# Sequence Changes in a Minibinder Against an AraC-Type Arabinose-Binding/Dimerisation Domain Protein

The target is the AraC-type arabinose-binding/dimerisation domain-containing protein from Deinococci.

Target sequence: MNLLEKARYGAVRGVELLADHPEVRLVLFSLQEGQEVKGRGEPWVFLLALEGEGVLWAGERSLEARAGTLLMAEPGEPHGARAGQGRFLVLGIIAPRP

Starting design, an 81-residue minibinder: QLDFIADAFAIMSGGKLSDEDYTEKAKELVELAKGDPKMKKALENAINDREKFKKLMKKMYKKMSDSKKNKVEDVLIEILQ

The two are predicted to dock like this:
């Protein structure tokens, strides 16, 4: 599958469950300006920017993000992704699935 | 290709959430229907029938404004984690 081709941008955030296995869950977030996703749970969460620009955060840490930027959220940390001045495509990897 | 609403409810229905956690999230979704009293009542009556609840939520979601759809997504995104 090509994740850039799966992106779905619009007034309703694109959220797609790509895989759901006991050891790992993959979710694709297609965000545009003004849009954000948030999470918090017991699994490790990895947020990988695939395209565009935005911010990834976990706990009190934040990163200006572009394609290739990875942020790792430890168990229990609140985390999220926010689009910058355009489109922002983010892969969420949740391990293990809760 | 996966339908996010159906996938999120498969997670809720598959027993991966406690009955308490499921009920809490289901009640949050019911409150998003308060602008449609008939649908809200139907959802309330179906809370303990997870397959019926899923079908009603999908029906409501298709008719919702974009703003309300994003609020439904907020609840469902929390379930993923």
């Amino acid at each position: 599958m090509n994740l850039l081709e799966k992106a779905r941008y619009g007034a309703v955030r694109g959220v797609e469950l790509l895989a759901d296995h006991p050891e790992v869950r993959l979710v694709l977030f297609s965000l545009q300006e003004g849009q954000e996703v948030k999470g918090r749970g017991e699994p490790w969460v990895f947020l990988l920017a695939l395209e565009g620009e935005g911010v990834l955060w976990a706990g009190e840490r934040s990163l200006e993000a572009r394609a290739g930027t990875l942020l790792m959220a430890e168990p229990g940390e609140p985390h999220g992704a926010r689009a910058g001045q355009g489109r922002f495509l983010v892969l969420g990897i949740i391990a293990p699935r809760p | 290709q996966l339908d996010f609403i159906a996938d999120a409810f498969a997670i809720m229905s598959g027993g991966k959430l406690s009955d308490e956690d499921y009920t809490e999230k289901a009640k949050e979704l019911v409150e998003l229907a308060k602008g449609d009293p008939k649908m809200k009542k139907a959802l309330e009556n179906a809370i303990n029938d997870r397959e019926k609840f899923k079908k009603l939520m999908k029906k409501m979601y298709k008719k919702m404004s974009d703003s309300k759809k994003n609020k439904v997504e907020d609840v469902l995104i929390e379930i993923l984690q």

The structures and binding effects reported here, however plausible, are computed predictions and not measurements.

## 1. Round 1: Q1S

When Q1S was made in the starting design, binding to the target was predicted to go up. Position 1 lies in the loop that precedes helix 1 of the binder. Q1 had only grazed K6 and E16 of the target, and S1 came loosely near the target's R8 and V15 instead. Neither residue made a firm contact, so the contacts do not explain the gain. The substitution was carried forward, and the parent sequence now had S1.

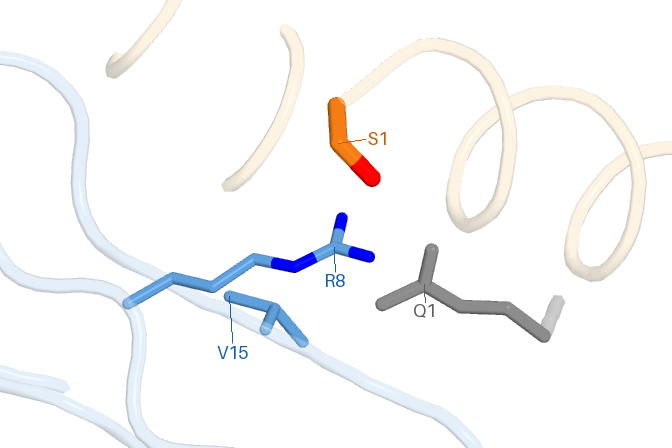
Close-up of Q1S with the old side chain in gray, the new one in orange and target residues R8 and V15 in blue, the old binder laid onto the new pose. These views use one predicted model apiece and draw its polar contacts as dashes; the text counts only contacts that most of the models share.

## 2. Round 2: S1D/F4Y

With S1D/F4Y installed, the protein was predicted to prove an inferior binder to the parent sequence. D1 kept a light touch on the target's R8 but lost the one S1 had on V15. In helix 1, F4 had lain against the target's V15, and Y4 did the same. Elsewhere, the binder's I77 gained contact with V37 and the side chain of Q81 formed a hydrogen bond to the backbone of K38, while L80 lost its packing against R25. One possible reason is that tyrosine's hydroxyl brings polarity to an apolar contact with V15, but the pair cannot show which substitution mattered. The parent sequence was unchanged.

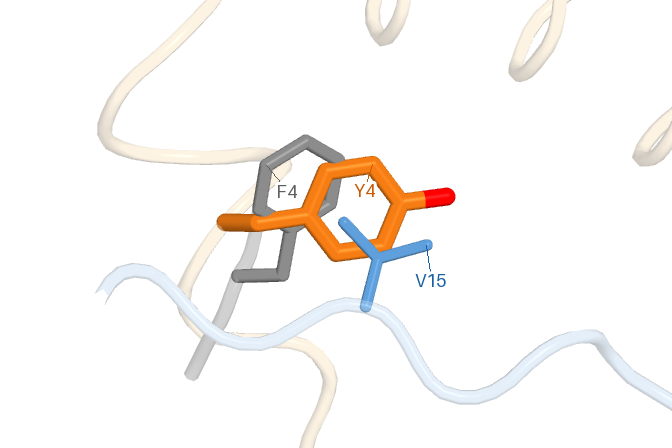
Close-up of F4Y, with target residue V15 drawn.

## 3. Round 3: F4Y/D66T/K69R

With F4Y/D66T/K69R swapped in, the binder was modelled as ending up weaker than the parent sequence. Y4 again rested against the target's V15. The other two substitutions lie in helix 5, where D66 had packed against A11 and V12 of the target and K69 against V12; neither T66 nor R69 held a lasting contact. Nearby, the side chain of N70 lost its hydrogen bonds to the backbone of A11 and R13, and E73 lost its packing against R13. The lower prediction may reflect this looser hold on the A11–R13 loop, although K69R preserved the positive charge. The three effects cannot be separated. None of these substitutions was kept.

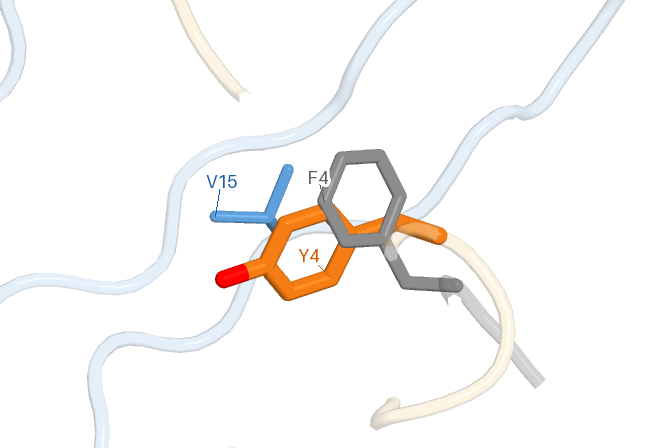
Close-up of F4Y as made together with D66T and K69R, with target residue V15 drawn.

## 4. Round 4: I11Y

When I11Y was made in the parent sequence, predicted binding to the target went down by a wide margin. I11, in helix 1, had sat lightly beside L17, D20 and R25 of the target. Y11 appeared to do more: it packed against R25 and R97, and its side chain formed a hydrogen bond to the backbone of P98. At the same time, however, the binder's E73 lost its packing against R13 and L80 lost its contact with V27. Tyrosine is much larger than isoleucine, and its bulk may have cost more at helix 5 than it gained locally. I11 remained in the parent sequence.

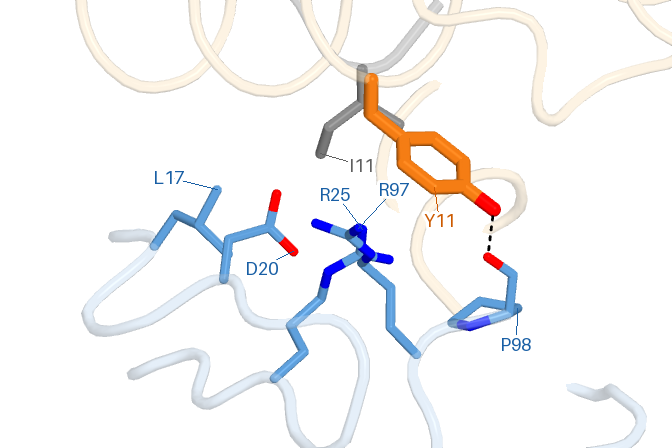
Close-up of I11Y, with target residues L17, D20, R25, R97 and P98 drawn.

## 5. Round 5: Y61W/I77F

With Y61W/I77F installed, the design was expected to prove an inferior binder. Y61, in helix 4, had only brushed the target's V12, whereas W61 packed against it. In helix 5, I77 had lain against V15 and F29; F77 kept F29 but lost V15. The binder's I11 also gained contact with D20. The larger aromatic ring at position 77 may have fitted this apolar patch less well than isoleucine, but Y61W changed alongside it and its share is unknown. The parent sequence stood as before.

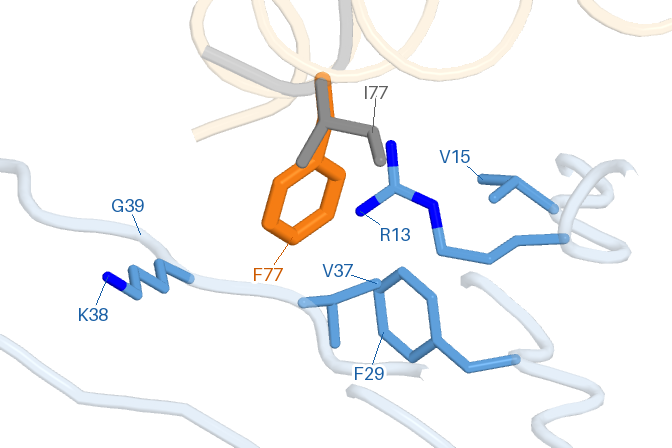
Close-up of I77F, with target residues R13, V15, F29, V37, K38 and G39 drawn.

## 6. Round 6: S1E/I77Q

With S1E/I77Q swapped in, the binder was predicted to end up far weaker than the parent sequence. S1 had made only loose contact with the target's R8 and V15, while I77 packed against V15 and F29. The variant yielded no pose that could be trusted, so there are no new contacts to compare. Glutamine is polar where isoleucine had met apolar residues, which offers a likely reason for the loss, though S1E may have contributed. Neither substitution was carried forward.

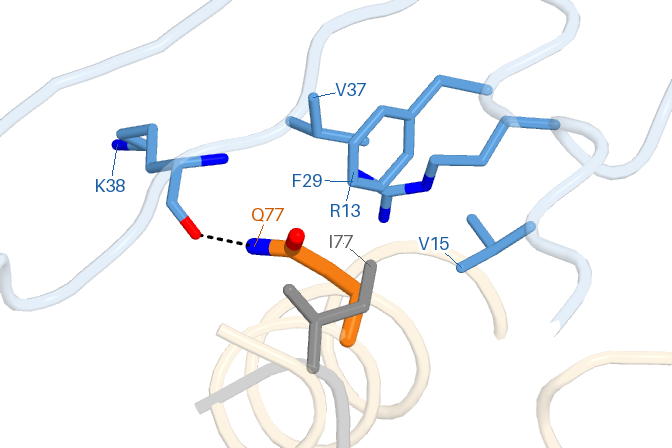
Close-up of I77Q, with target residues R13, V15, F29, V37 and K38 drawn.

## 7. Round 7: F4A/K16E/N70E

When F4A/K16E/N70E was made in the parent sequence, predicted binding to the target fell sharply. A4 still packed against the target's V15, also reached its E16 and L17, and gained a backbone-to-backbone hydrogen bond with V15. K16, in a loop, had placed its positive charge near the target's R97; E16 removed that clash but found no lasting partner. N70 had used its side chain to bond to the backbone of A11 and R13 and to the side chain of R13, and E70 retained only the bond from its own backbone to R13. Contacts from D66 to A11, K69 to V12 and E73 to R13 also disappeared, while L2 gained L17 and Q81 bonded to the backbone of K38. The lost polar contacts at position 70 are a plausible cause, but not an isolated one. The parent sequence kept F4, K16 and N70.

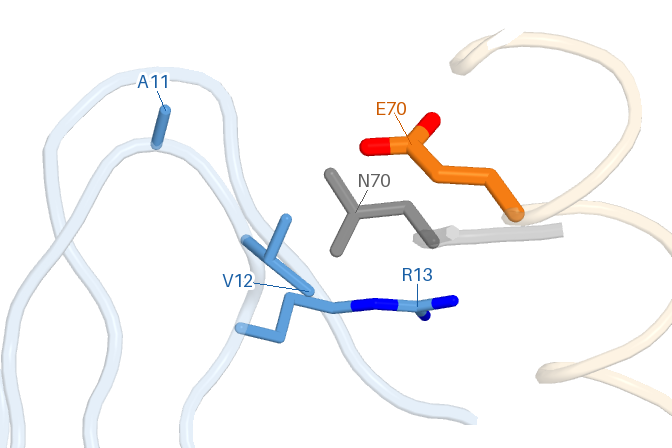
Close-up of N70E, with target residues A11, V12 and R13 drawn.

## 8. Round 8: D3W/D66M/Q81M

With D3W/D66M/Q81M installed, the protein was predicted to prove an inferior binder. D3, in helix 1, had come only loosely near the target's R8, and W3 packed against it. M66 kept the contact with V12 but lost A11. In the loop after helix 5, Q81 had touched G39 and I94 and bonded to H79 through its side chain; M81 covered a wider patch, adding F29, V37 and K38, and bonded to H79 through its backbone. I77 also gained V37, and the backbone of I79 bonded to R25. Against this, K69 lost V12 and the side chain of N70 lost its bonds to the backbone of A11 and R13. Added apolar contact may not have made up for those polar losses. The parent sequence did not change.

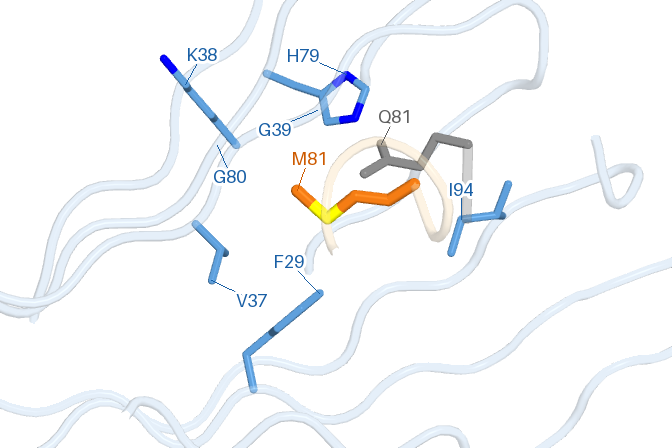
Close-up of Q81M, with target residues F29, V37, K38, G39, H79, G80 and I94 drawn.

## 9. Round 9: K16E/A33V/E73Q

With K16E/A33V/E73Q swapped in, the binder was computed to end up stronger than the parent sequence. K16 had set a positive charge near the target's R97, and E16 placed a negative one loosely beside R97 and P98. Position 33, in helix 2, lay away from the target both before and after. E73 had packed against R13 and formed a salt bridge with it; Q73 kept the packing and replaced the salt bridge with side-chain hydrogen bonds to both the backbone and the side chain of R13. Relief of the charge repulsion at position 16 may have helped, but the three substitutions were not tested apart. All were carried forward, so the parent sequence now had S1, E16, V33 and Q73.

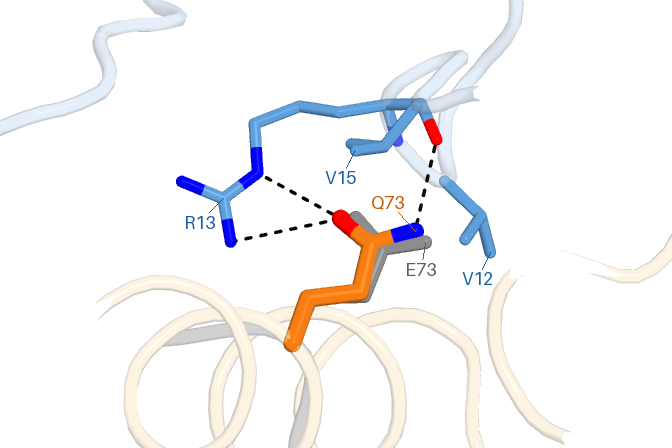
Close-up of E73Q, with target residues V12, R13 and V15 drawn.

## 10. Round 10: L2M/D7G/L80P

When L2M/D7G/L80P was made in the new parent sequence, predicted binding to the target dropped by a wide margin. In helix 1, M2 packed against the target's L17 and formed a backbone-to-backbone hydrogen bond with it, where L2 had only grazed R8. G7 kept just a trace of the contact that D7 had made with L17. In helix 5, L80 had packed against R25 and V27 and bonded to R25 through its backbone; P80 lost all of this. Q81 also lost H79 and I94, while F4 gained the target's E16 and Q73 gained V15. Proline generally fits poorly in a helix, which may account for part of the loss. None of the three was kept.

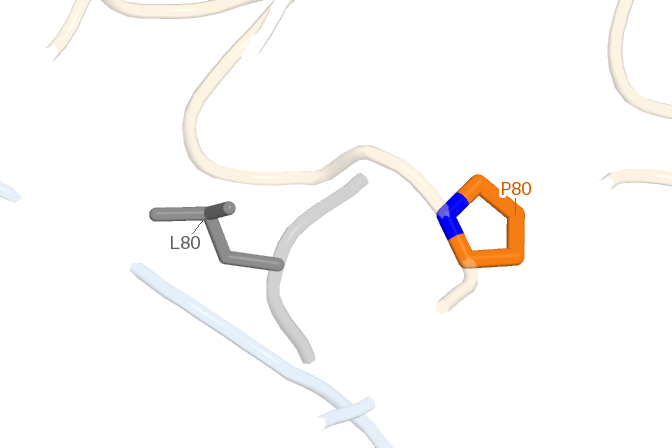
Close-up of L80P, the old binder laid onto the new pose, with no target residue close enough to be drawn.

## 11. Round 11: N70W/D74Y

With N70W/D74Y installed, the design was predicted to prove a far inferior binder. Both positions lie in helix 5 and face the target's R13. N70 had bonded to the backbone of A11 and R13 and to the side chain of R13, while D74 had formed a salt bridge with R13. The model gave no reliable placement for the variant, so the fate of these contacts is unknown. Tyrosine lacks the negative charge that aspartate offered to R13, a likely part of the problem, but the effect of N70W cannot be told apart from it. The parent sequence retained N70 and D74.

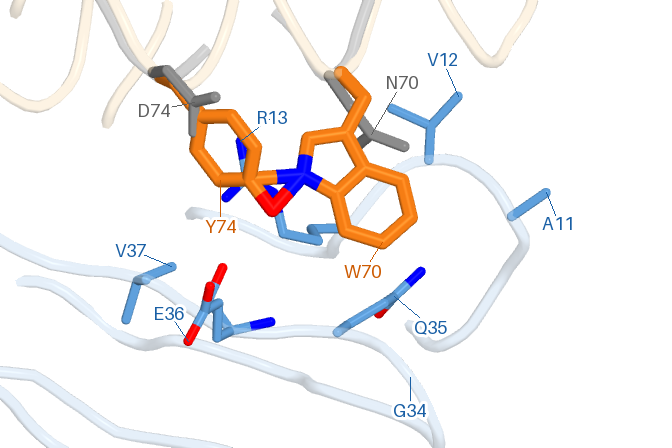
Close-up of N70W and D74Y, the variant laid onto the earlier design's pose, with target residues A11, V12, R13, G34, Q35, E36 and V37 drawn.

## 12. Round 12: N70M/Q73E

With N70M/Q73E swapped in, the binder was modelled as ending up much weaker than the parent sequence. N70 and Q73 had both bonded through their side chains to the backbone and side chain of the target's R13, and N70 also to the backbone of A11. Again the prediction did not settle on a dependable pose. Methionine cannot replace the polar contacts of asparagine, which may explain much of the drop. Q73E restored the residue present before round 9, but its effect in this setting was not isolated. Both substitutions were set aside.

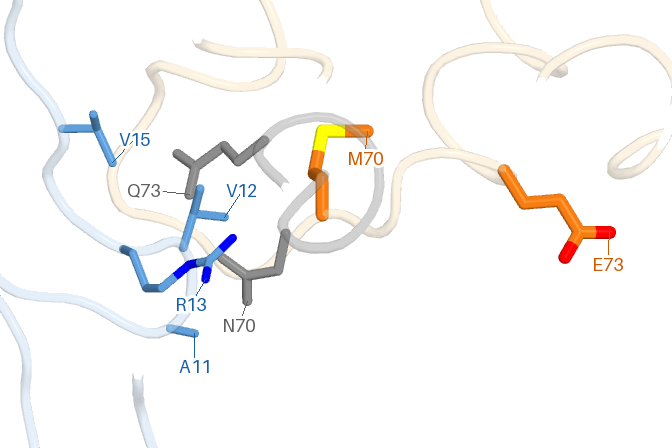
Close-up of N70M and Q73E, the variant laid onto the earlier design's pose, with target residues A11, V12, R13 and V15 drawn.

## 13. Round 13: K69V

When K69V was made in the parent sequence, binding to the target was predicted to go down sharply. K69, in helix 5, had packed against the target's V12. With V69 the computed complex had no trustworthy arrangement, so no replacement contact can be described. Valine is shorter than lysine and uncharged, and may not reach V12 in the same way. Because an apolar residue might have been expected to suit V12, the contacts leave the size of the loss largely unexplained. K69 stayed in the parent sequence.

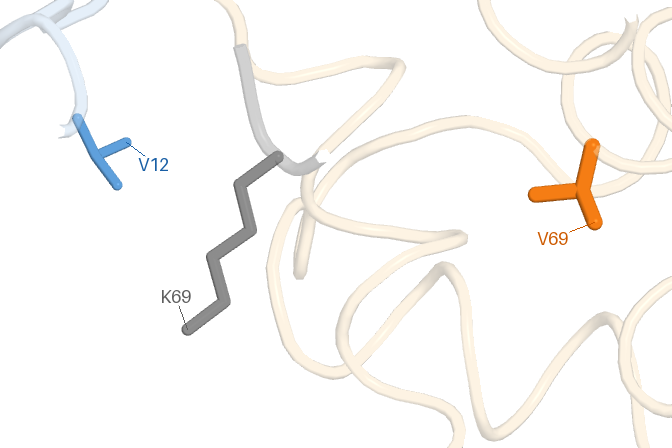
Close-up of K69V, the variant laid onto the earlier design's pose, with target residue V12 drawn.

## 14. Round 14: Q73M/L80E/Q81R

With Q73M/L80E/Q81R installed, the protein was predicted to prove a far inferior binder, and its pose on the target shifted. M73 packed against V12 and V15 but lost the hydrogen bonds Q73 had made to R13. E80 was left with a slight touch on K38, in place of L80's packing against R25 and V27 and its backbone bond to R25. R81 held nothing firmly, where Q81 had bonded to H79 and touched I94. F4 gained L17, N70 gained V12 and I79 gained K38, while I77 lost F29. A charged residue at position 80 probably suits the apolar V27 poorly, though the three effects are entangled. The parent sequence was unaltered.

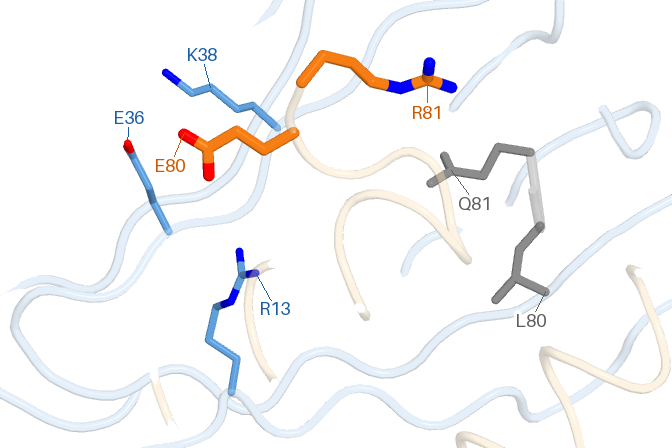
Close-up of Q81R and L80E, the old binder laid onto the new pose, with target residues R13, E36 and K38 drawn.

## 15. Round 15: D21E/I79V

With D21E/I79V swapped in, the binder was predicted to end up stronger than the parent sequence. Position 21, in helix 2, made no lasting contact with the target before or after, and the substitution kept its negative charge. In helix 5, I79 had lightly touched R25 and P98, and V79 touched only R25. The clearer changes came elsewhere: the binder's E16 formed a salt bridge with the target's R25, and I77 gained V37. The new pairing of opposite charges may have contributed, but how either substitution led to it is not evident. Both were carried forward, giving a parent sequence with S1, E16, E21, V33, Q73 and V79.

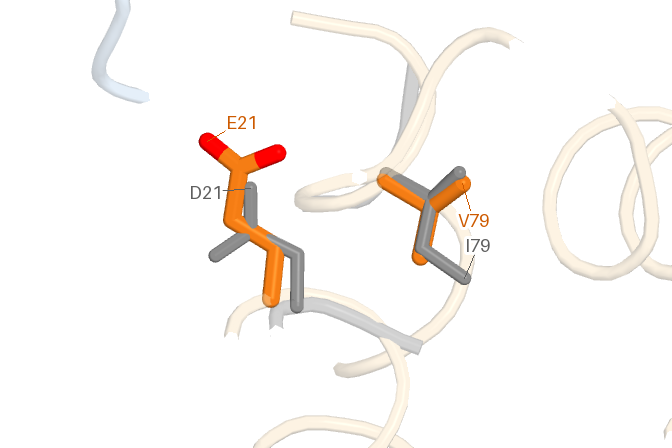
Close-up of I79V and D21E, with no target residue close enough to be drawn.

## 16. Round 16: N70V/L80I

When N70V/L80I was made in the parent sequence, predicted binding to the target went down. V70 kept the hydrogen bond from its backbone to R13 but lost the side-chain bonds that N70 had made to A11 and R13. I80 kept its backbone bond to R25 and its contact with V27, and exchanged packing against R25 for packing against I94. D66 also lost A11, I77 lost V37 and Q81 lost G39. Valine has no polar side-chain group to replace that of asparagine, a likely contributor, though L80I was not tested alone. N70 and L80 were retained.

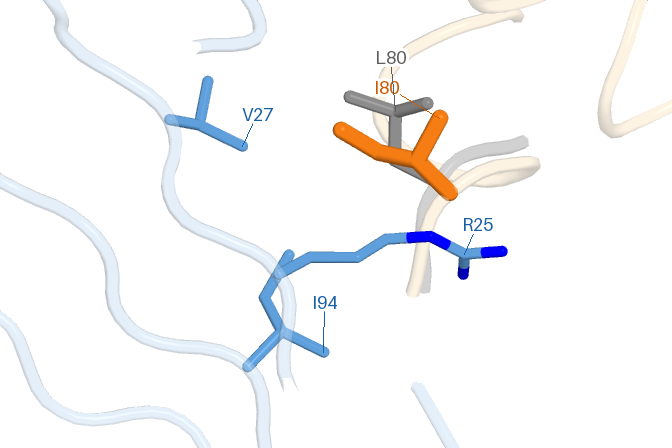
Close-up of L80I, with target residues R25, V27 and I94 drawn.

## 17. Round 17: I11M/E16L

With I11M/E16L installed, the design was predicted to prove a far inferior binder. M11 packed against the target's R25, where I11 had lightly touched L17, D20 and R25. In the loop, L16 only skimmed P98 and could not form the salt bridge that E16 had made with R25. L2 gained L17, but I77 lost V37. The loss of a negative charge beside R25 is a reasonable explanation, although I11M may have shared in the effect. Neither substitution was kept.

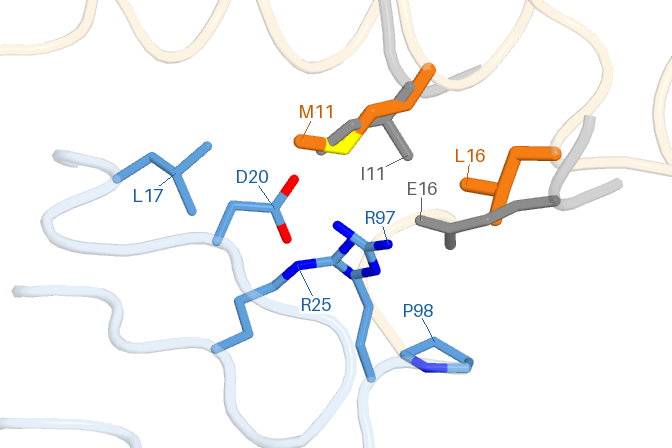
Close-up of I11M and E16L, with target residues L17, D20, R25, R97 and P98 drawn.

## The Best Design

The parent sequence from round 15 was the overall best, and was predicted to bind far better than the starting design. It carries Q1S/K16E/D21E/A33V/E73Q/I79V, and its interface was modelled with confidence.

Final design: SLDFIADAFAIMSGGELSDEEYTEKAKELVELVKGDPKMKKALENAINDREKFKKLMKKMYKKMSDSKKNKVQDVLIEVLQ

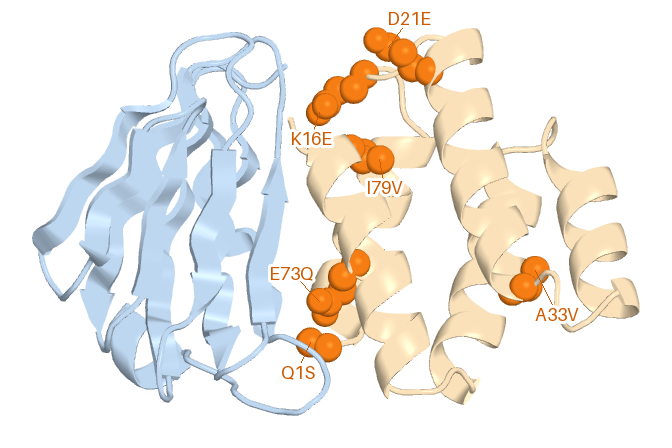
The whole final complex, with the target in pale blue, the binder in pale orange and the side chains that differ from the start shown as orange spheres.

## What This Target Wants from a Binder

The predictions favor a binder whose helix 5 holds the target's A11–R13 loop with polar and charged side chains. N70 is central: its side chain bonds to A11 and R13, and glutamate, tryptophan, methionine and valine there all came with weaker predicted binding, though always beside other substitutions. Glutamine at position 73 and aspartate at 74 complete the grip on R13. K69 is best left as lysine, since valine alone was predicted to be very costly, and D66 also appears worth keeping.

Further along helix 5, the predictions favor apolar side chains of moderate size. I77 meets F29 and V37, and L80 meets V27 while its backbone bonds to R25. Glutamine at 77, and proline or glutamate at 80, accompanied large predicted losses; phenylalanine at 77 and isoleucine at 80 accompanied smaller ones. Q81 is best kept for its polar contacts with R40 and H79.

In helix 1, F4 against V15 and D7 against L17 are the residues to retain, and tyrosine at position 11 is to be avoided. Near R25 and R97, a negative charge at position 16 looks preferable to a positive or apolar residue, although glutamate there also appeared in one poor combination. At position 1, serine was favored on its own, while acidic residues appeared only in weaker pairs. More contact was not a reliable guide: several substitutions that gained packing were still predicted to bind less well when established contacts elsewhere were lost.